Notebook on a nanobody against a tRNA 2-thiouridine synthesizing protein A

The target was tRNA 2-thiouridine synthesizing protein A from Rhodospirillales, a small protein of a family that relays sulfur for the modification of tRNA. The chain used may be one domain of it.

Target sequence: MKGLHCPLPILRTRALLDKMAEGEEVIVYATDPASIIDFKHFCNTTDNVLLANETRGEVFVYHIRRGASAA

The binder was a nanobody of 120 residues, numbered here simply by position along the chain.

Starting nanobody: QVQLQESGGGSVQAGGSLRLSCVASGSVSSIIFMDWYRQAPGKQRELVAGIDSTGFLVYGDFVKGRFTISRDNAKNTVYLQMDSLKPEDTAVYYCAADIRGYGGFSMEYWGHGTQVTVSS

This is the structural model for those sequences.
Amino acid sequence: MKGLHCPLPILRTRALLDKMAEGEEVIVYATDPASIIDFKHFCNTTDNVLLANETRGEVFVYHIRRGASAA
Amino acid sequence: QVQLQESGGGSVQAGGSLRLSCVASGSVSSIIFMDWYRQAPGKQRELVAGIDSTGFLVYGDFVKGRFTISRDNAKNTVYLQMDSLKPEDTAVYYCAADIRGYGGFSMEYWGHGTQVTVSS
């Protein structure tokens, strides 16, 4: 798995969520269309919940709630 | 080593605006992300906003469009424009920076904080 890297937006979001209390929410903005798949996968593999996502022009917007599994 | 210095805090009446600045110095080329956090007395620290050099942005849900983070790479400075301030926004606001580490984000640097007080 050496060639597999966590995408930078996901690393950033995980680091931020780790500092938050369970149930707190954030709004994330990204410009890479691949972020849609990355954020869905991230939320599917953790307890963080992708509450919604949308596209505003060339910007992708994700609404995420911090789950229970992160310390 | 990275040093962060906040400024722009103060007292304002509800509905008012303030602009916070955070100037980074030292090994600034290693900074990956810069953030604003806040902490009111008796409450947990909470994320306000974050930004990186690629256009990645994050805001805490409570911001609801009232605050805008921005970055001036030439000055190694991030700004937090705070509009429509409410008494609930009263807190110490801290600037933070994450720097490049092995395999991920390994080190955080924090400023000393700047007080924001919003009167009703």

The site on the target had two parts. One was a helical face with greasy residues (L8, P9, L11, L16, F39) and two positive charges, R12 and K19. The other was a strand running from E24 to A30, acidic at its start and mostly hydrophobic after that. The starting nanobody laid its CDR2 along this strand: its L57 and Y59 made backbone hydrogen bonds with the target's Y29 and I27, while its F56 and V58 pressed side chains onto the surface. Its D35, D98 and E108 paired with the target's positive charges.

Every structure and every binding outcome below came out of a computer model, and none was measured in a laboratory. Each mutant was compared with the template, meaning the best design up to that point.

Under the swap F to M at position 56, in CDR2, predicted affinity for the target went up. The binder's F56 had rested on the target's P9, R12 and V28. M56 kept R12 and V28, gave up P9, and reached A30 and F39. A likely reason is that methionine, greasy but more flexible than an aromatic ring, suited this mixed surface better. The M56 mutant became the template.

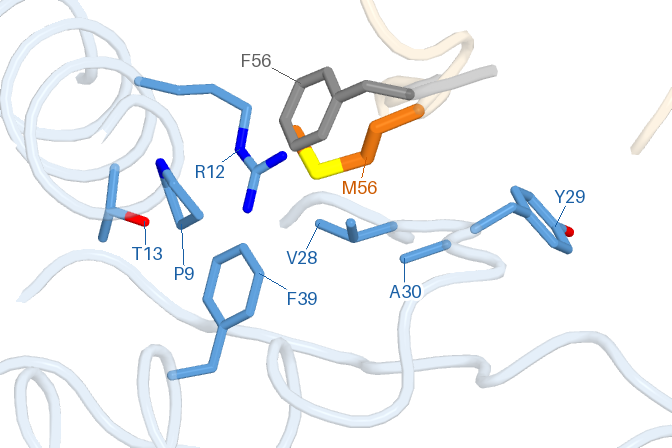
The swap F to M at position 56 of the binder, with the old side chain in gray, the new one in orange and target residues, including R12, V28, A30 and F39, in blue. These views use one predicted model apiece and draw its polar contacts as dashes; some don't hold up in repeat predictions, and the text doesn't count them.

Predicted affinity of the binder following the swap V to I at position 58, with the template as reference, decreased. V58 sat in CDR2 against the target's L16, V26 and V28, a wholly hydrophobic patch. The mutant came back without a dependable placement, so its new contacts could not be read. Isoleucine is as greasy as valine and only slightly larger, so the contacts did not explain the loss. The template stayed as it was.

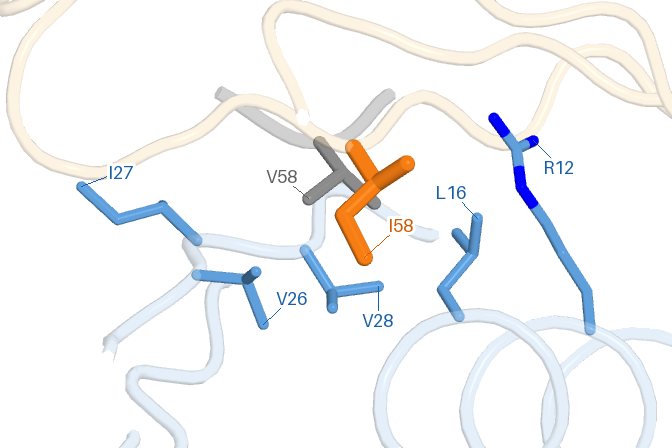
The swap V to I at position 58 of the binder, near target residues L16, V26 and V28.

Following the swap G to L at position 104, in CDR3, the binder was predicted to bind the target much more weakly. G104 had no side chain to offer; its backbone made a hydrogen bond to the target's R14. The model could not settle on a position for the mutant. Leucine's added bulk may have crowded this close approach. The template was kept.

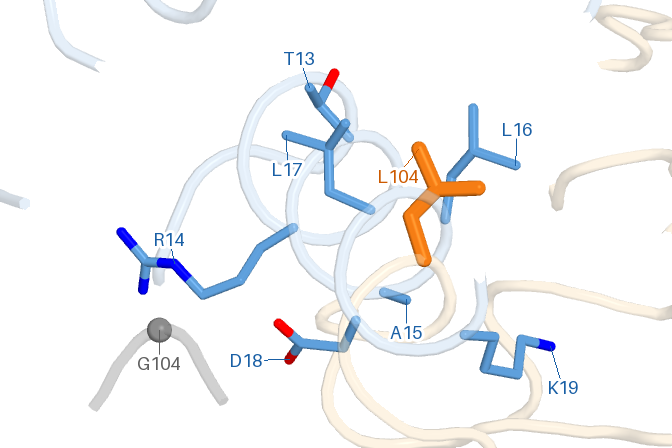
The swap G to L at position 104 of the binder, laid onto the template's pose, near target residues R14 and A15.

Scoring the swaps L to Q at position 57 and S to A at position 106 together suggested much poorer binding to the target. L57 paired backbone to backbone with the target's Y29 and also rested its side chain there, while S106 in CDR3 only grazed A15. No trustworthy pose came back. Putting a polar glutamine in place of a greasy side chain on Y29 may have hurt, but the two swaps were not separated. The template carried on unchanged.

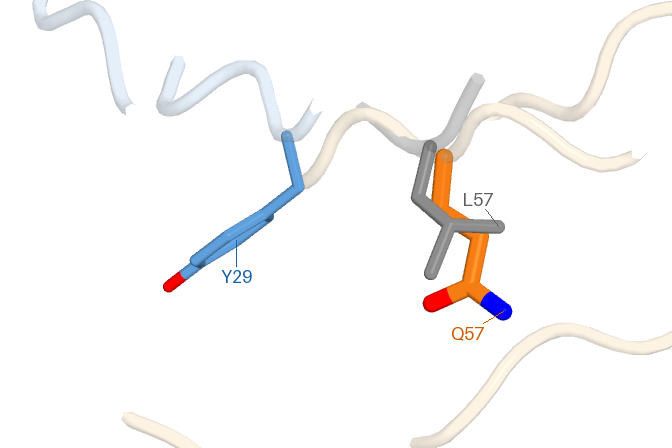
The swap L to Q at position 57 of the binder, laid onto the template's pose, beside target residue Y29.

Under the swap V to T at position 58, predicted affinity for the target went down sharply. The template's V58 still lay against L16, V26 and V28 of the target. Threonine is close to valine in size but carries a hydroxyl, and a polar group facing three greasy residues probably cost binding. The mutant's own pose was too uncertain to show more. The template did not change.

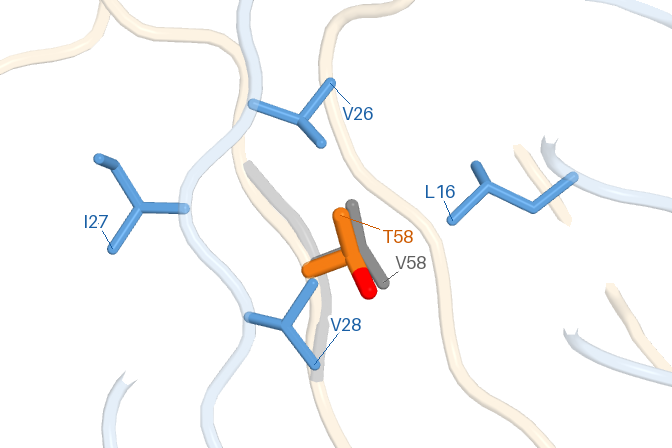
The swap V to T at position 58 of the binder, laid onto the template's pose, near target residues L16, V26 and V28.

Predicted affinity of the binder following the swap M to T at position 56, with the template as reference, decreased by a large margin. M56 had been covering the target's R12, V28, A30 and F39. Threonine is shorter and more polar, so it probably could not cover the same ground. The model offered no firm pose to check this against. M56 stayed in the template.

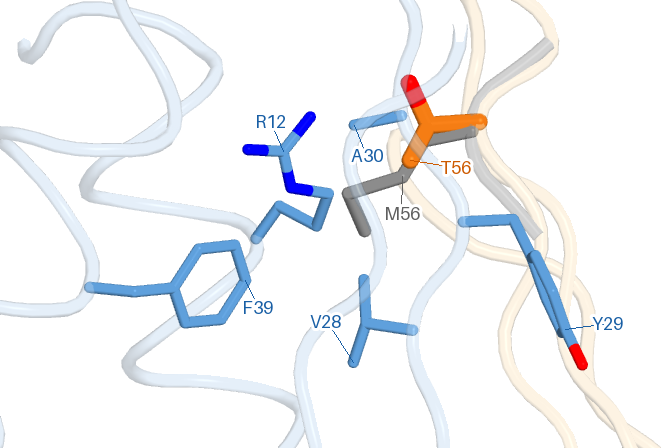
The swap M to T at position 56 of the binder, laid onto the template's pose, near target residues R12, V28, A30 and F39.

Following the swap L to I at position 57, the binder was predicted to bind the target more weakly. L57 held Y29 of the target through both its backbone and its side chain. Isoleucine is just as greasy, so loss of hydrophobic character was not the cause; its branch close to the backbone may have fitted less well here. The mutant's placement was unreliable, which left that open. The template kept L57.

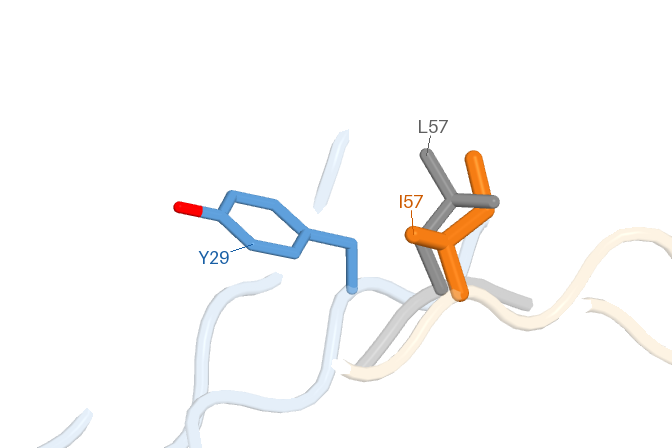
The swap L to I at position 57 of the binder, beside target residue Y29.

Scoring the swap R to N at position 100, in CDR3, suggested much poorer binding to the target. The side chain of R100 made a hydrogen bond to the backbone of the target's C6 and also lay on L11. Asparagine is polar too, but much shorter, and probably could not do both jobs. Its modelled position was not clear enough to confirm this. The template held.

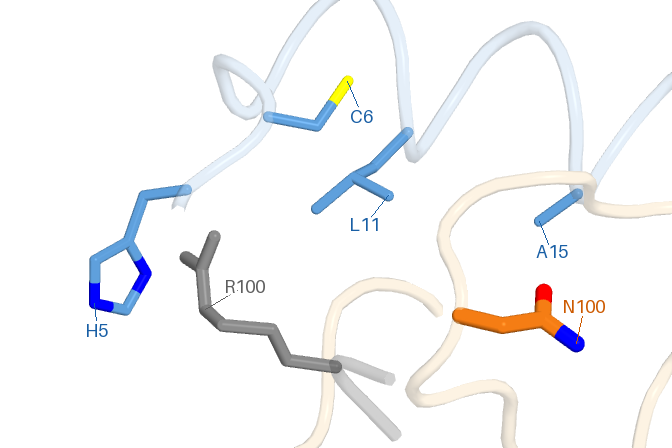
The swap R to N at position 100 of the binder, laid onto the template's pose, near target residues C6 and L11.

Under the swaps F to G at position 33 and S to K at position 53 together, predicted affinity for the target went up by a large margin. In CDR1, F33 had lain on the target's R12, and G33 hardly met it. In CDR2, S53 had only brushed L8, and K53 now rested on it. Around them, the binder's I32 moved onto R12, D98 formed a salt bridge with R12, and M56 exchanged R12 for P9. Removing the large ring may have opened room near R12, though the pair was never split. The mutant with G33 and K53 became the template.

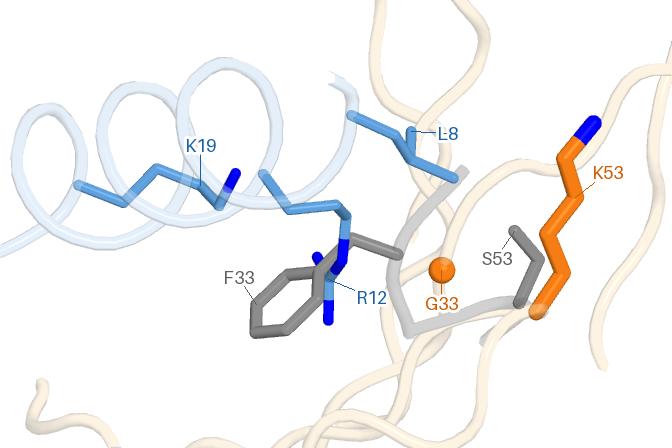
The swaps F to G at position 33 and S to K at position 53 of the binder, near target residues L8, R12 and K19.

Predicted affinity of the binder following the swaps G to A at position 103 and S to N at position 106, with the template as reference, was maintained. Both CDR3 positions only skimmed the target: residue 103 moved from near G3 to near L4, and residue 106 stayed near L11 and A15. Elsewhere the binder's I32 lost L11 and D98 lost its salt bridge with K19. Small changes at the rim probably mattered little. The template stayed.

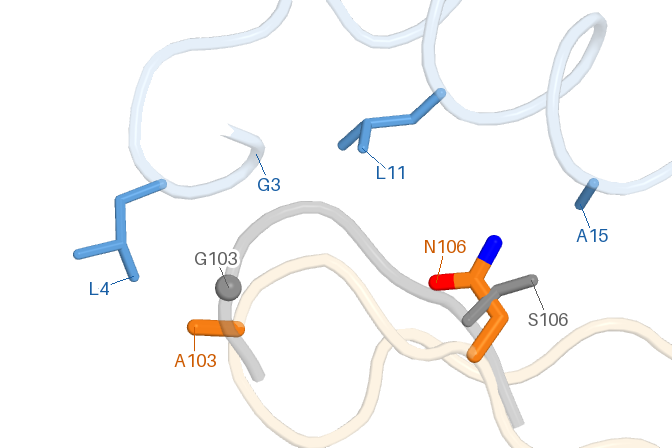
The swaps G to A at position 103 and S to N at position 106 of the binder, near target residues G3, L4, L11 and A15.

Following the swaps I to N at position 32 and F to Y at position 105, the binder was predicted to bind the target about as strongly as before. I32 in CDR1 had touched L8, L11 and R12 of the target; N32 kept only L8. F105 in CDR3 had been marginal near L11, and Y105 had no lasting contact. The salt bridge from D98 to K19 also went. The contacts did not show why so much could be lost at no predicted cost. The template was retained.

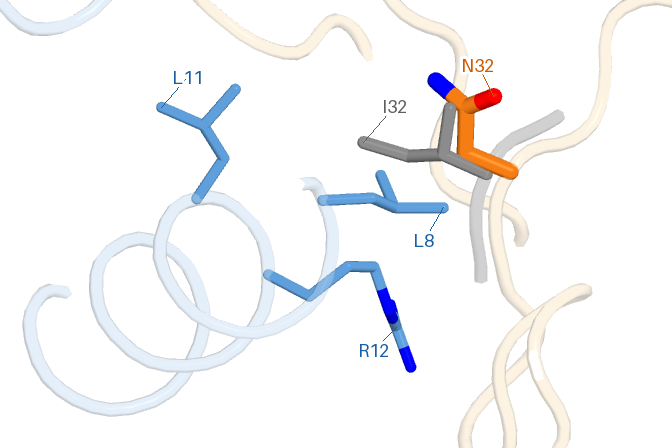
The swap I to N at position 32 of the binder, near target residues L8, L11 and R12.

Scoring the swap V to I at position 58, this time on the template with G33, K53 and M56, suggested better binding to the target. I58 lay on the same L16, V26 and V28 as V58 had. The binder's T54 gained P9 and D98 packed against R12, while I32 lost L11 and M56 lost A30 and F39. The slightly larger greasy side chain may have filled the patch better in this setting; the same swap had failed before G33 and K53 were present. The I58 mutant became the template.

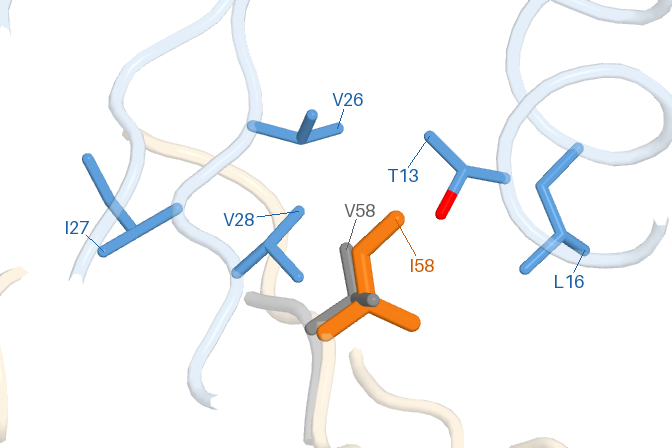
The swap V to I at position 58 of the binder, near target residues L16, V26 and V28.

Under the swap D to L at position 98, in CDR3, predicted affinity for the target went down sharply. D98 had paired its negative charge with the target's R12 and packed against it. Leucine has no charge to offer an arginine, which probably accounts for the loss, although the mutant had no well-defined pose. D98 stayed in the template.

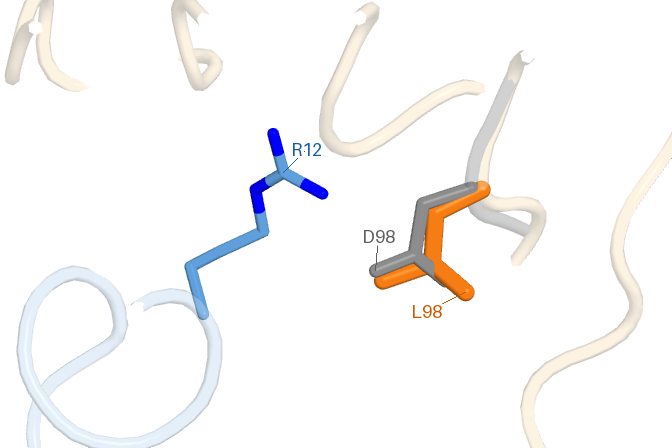
The swap D to L at position 98 of the binder, laid onto the template's pose, beside target residue R12.

Predicted affinity of the binder following the swap L to M at position 57, with the template as reference, was maintained. M57 kept both the backbone pairing with the target's Y29 and the side-chain contact on it. Methionine is greasy, similar in size and unbranched near the backbone, which may be why it could stand in for leucine. The template kept L57.

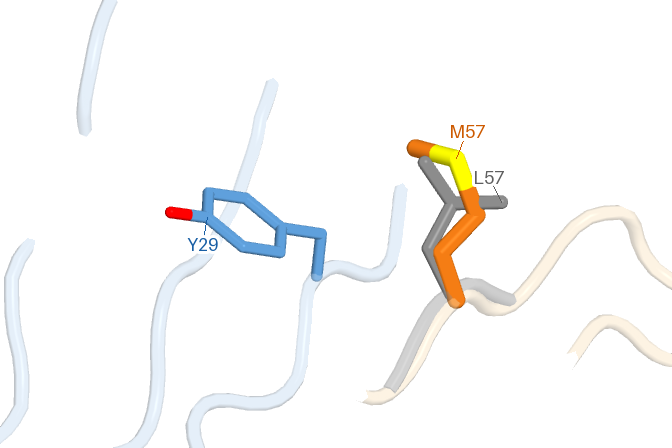
The swap L to M at position 57 of the binder, beside target residue Y29.

Following the swaps G to W at position 33 and K to F at position 53, the binder was predicted to bind the target much more weakly. In the template, G33 was just within reach of R12 and K53 just within reach of L8. Two large aromatic side chains may have been too much bulk for this corner, but the pair was not separated and its pose was not dependable. The template was unchanged.

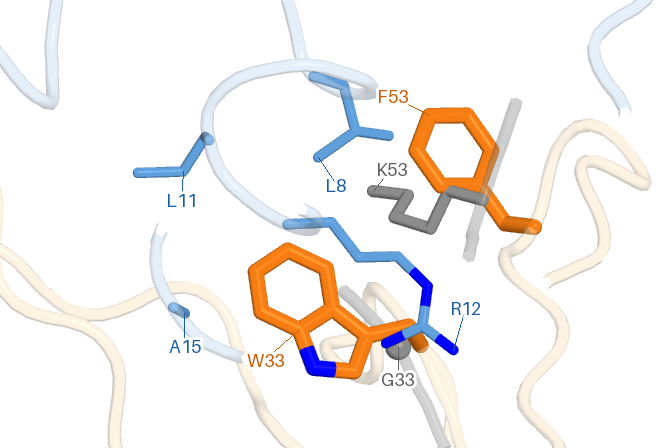
The swaps G to W at position 33 and K to F at position 53 of the binder, near target residues L8, L11, R12 and A15.

Scoring the swaps G to N at position 33 and I to A at position 51 together suggested much poorer binding to the target. Both template residues had only slight contact with R12, so the contacts did not explain so large a drop. Nor could the loss be assigned to either swap, and no clear pose emerged. The template remained.

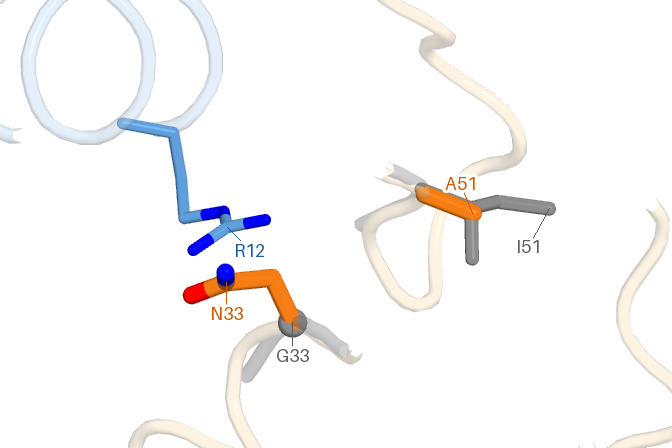
The swaps G to N at position 33 and I to A at position 51 of the binder, laid onto the template's pose, near target residue R12.

Under the swap D to E at position 35, in CDR1, predicted affinity for the target went down sharply. E35 kept the salt bridge with the target's R12, touched L16, and left D98 bridging to K19. But the binder's L47 lost L16, D52 lost L8 and T54 lost P9. Glutamate has the same charge on a longer side chain, and the extra length may have disturbed these neighbors. The template kept D35.

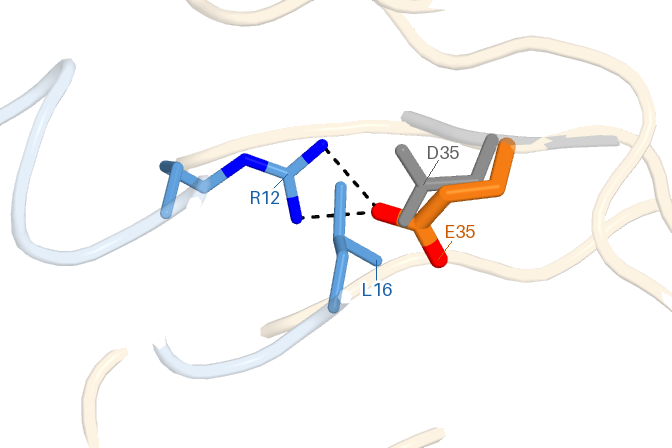
The swap D to E at position 35 of the binder, near target residues R12 and L16.

The best design was therefore the template carrying G33, K53, M56 and I58, predicted to bind far better than the starting nanobody.

Best design: QVQLQESGGGSVQAGGSLRLSCVASGSVSSIIGMDWYRQAPGKQRELVAGIDKTGMLIYGDFVKGRFTISRDNAKNTVYLQMDSLKPEDTAVYYCAADIRGYGGFSMEYWGHGTQVTVSS

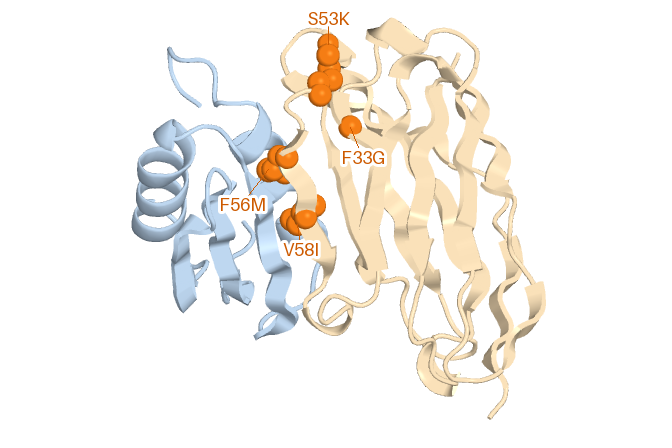
The whole complex of the best design, with the target in pale blue, the binder in pale orange and the side chains that differ from the start as orange spheres.

What this target wants, as far as the predictions go, is a greasy CDR2 along its strand and acidic side chains facing its positive charges. At position 56 they favor flexible methionine over phenylalanine, and threonine should be avoided. Position 58 needs a hydrophobic side chain against L16, V26 and V28; isoleucine beat valine only once G33 and K53 were in place, and threonine did badly. At position 57, leucine or methionine suits Y29, while isoleucine does not; glutamine fared badly, though only alongside a second swap.

For the charges, the predictions favor aspartate at positions 35 and 98, both facing R12. Longer glutamate at 35 and uncharged leucine at 98 each cost a lot. E108, which faces K19, was never varied. In CDR3 they also favor arginine at 100 and glycine at 104.

Glycine at 33 and lysine at 53 helped as a pair, so neither can be credited alone, and the later losses there also came from paired swaps. Positions 32, 103, 105 and 106 tolerated the paired changes that left binding steady, which makes them reasonable places for further variation. The binder's E46 and D61 sit near the target's E24 and E25, like charge near like charge, and remain untested.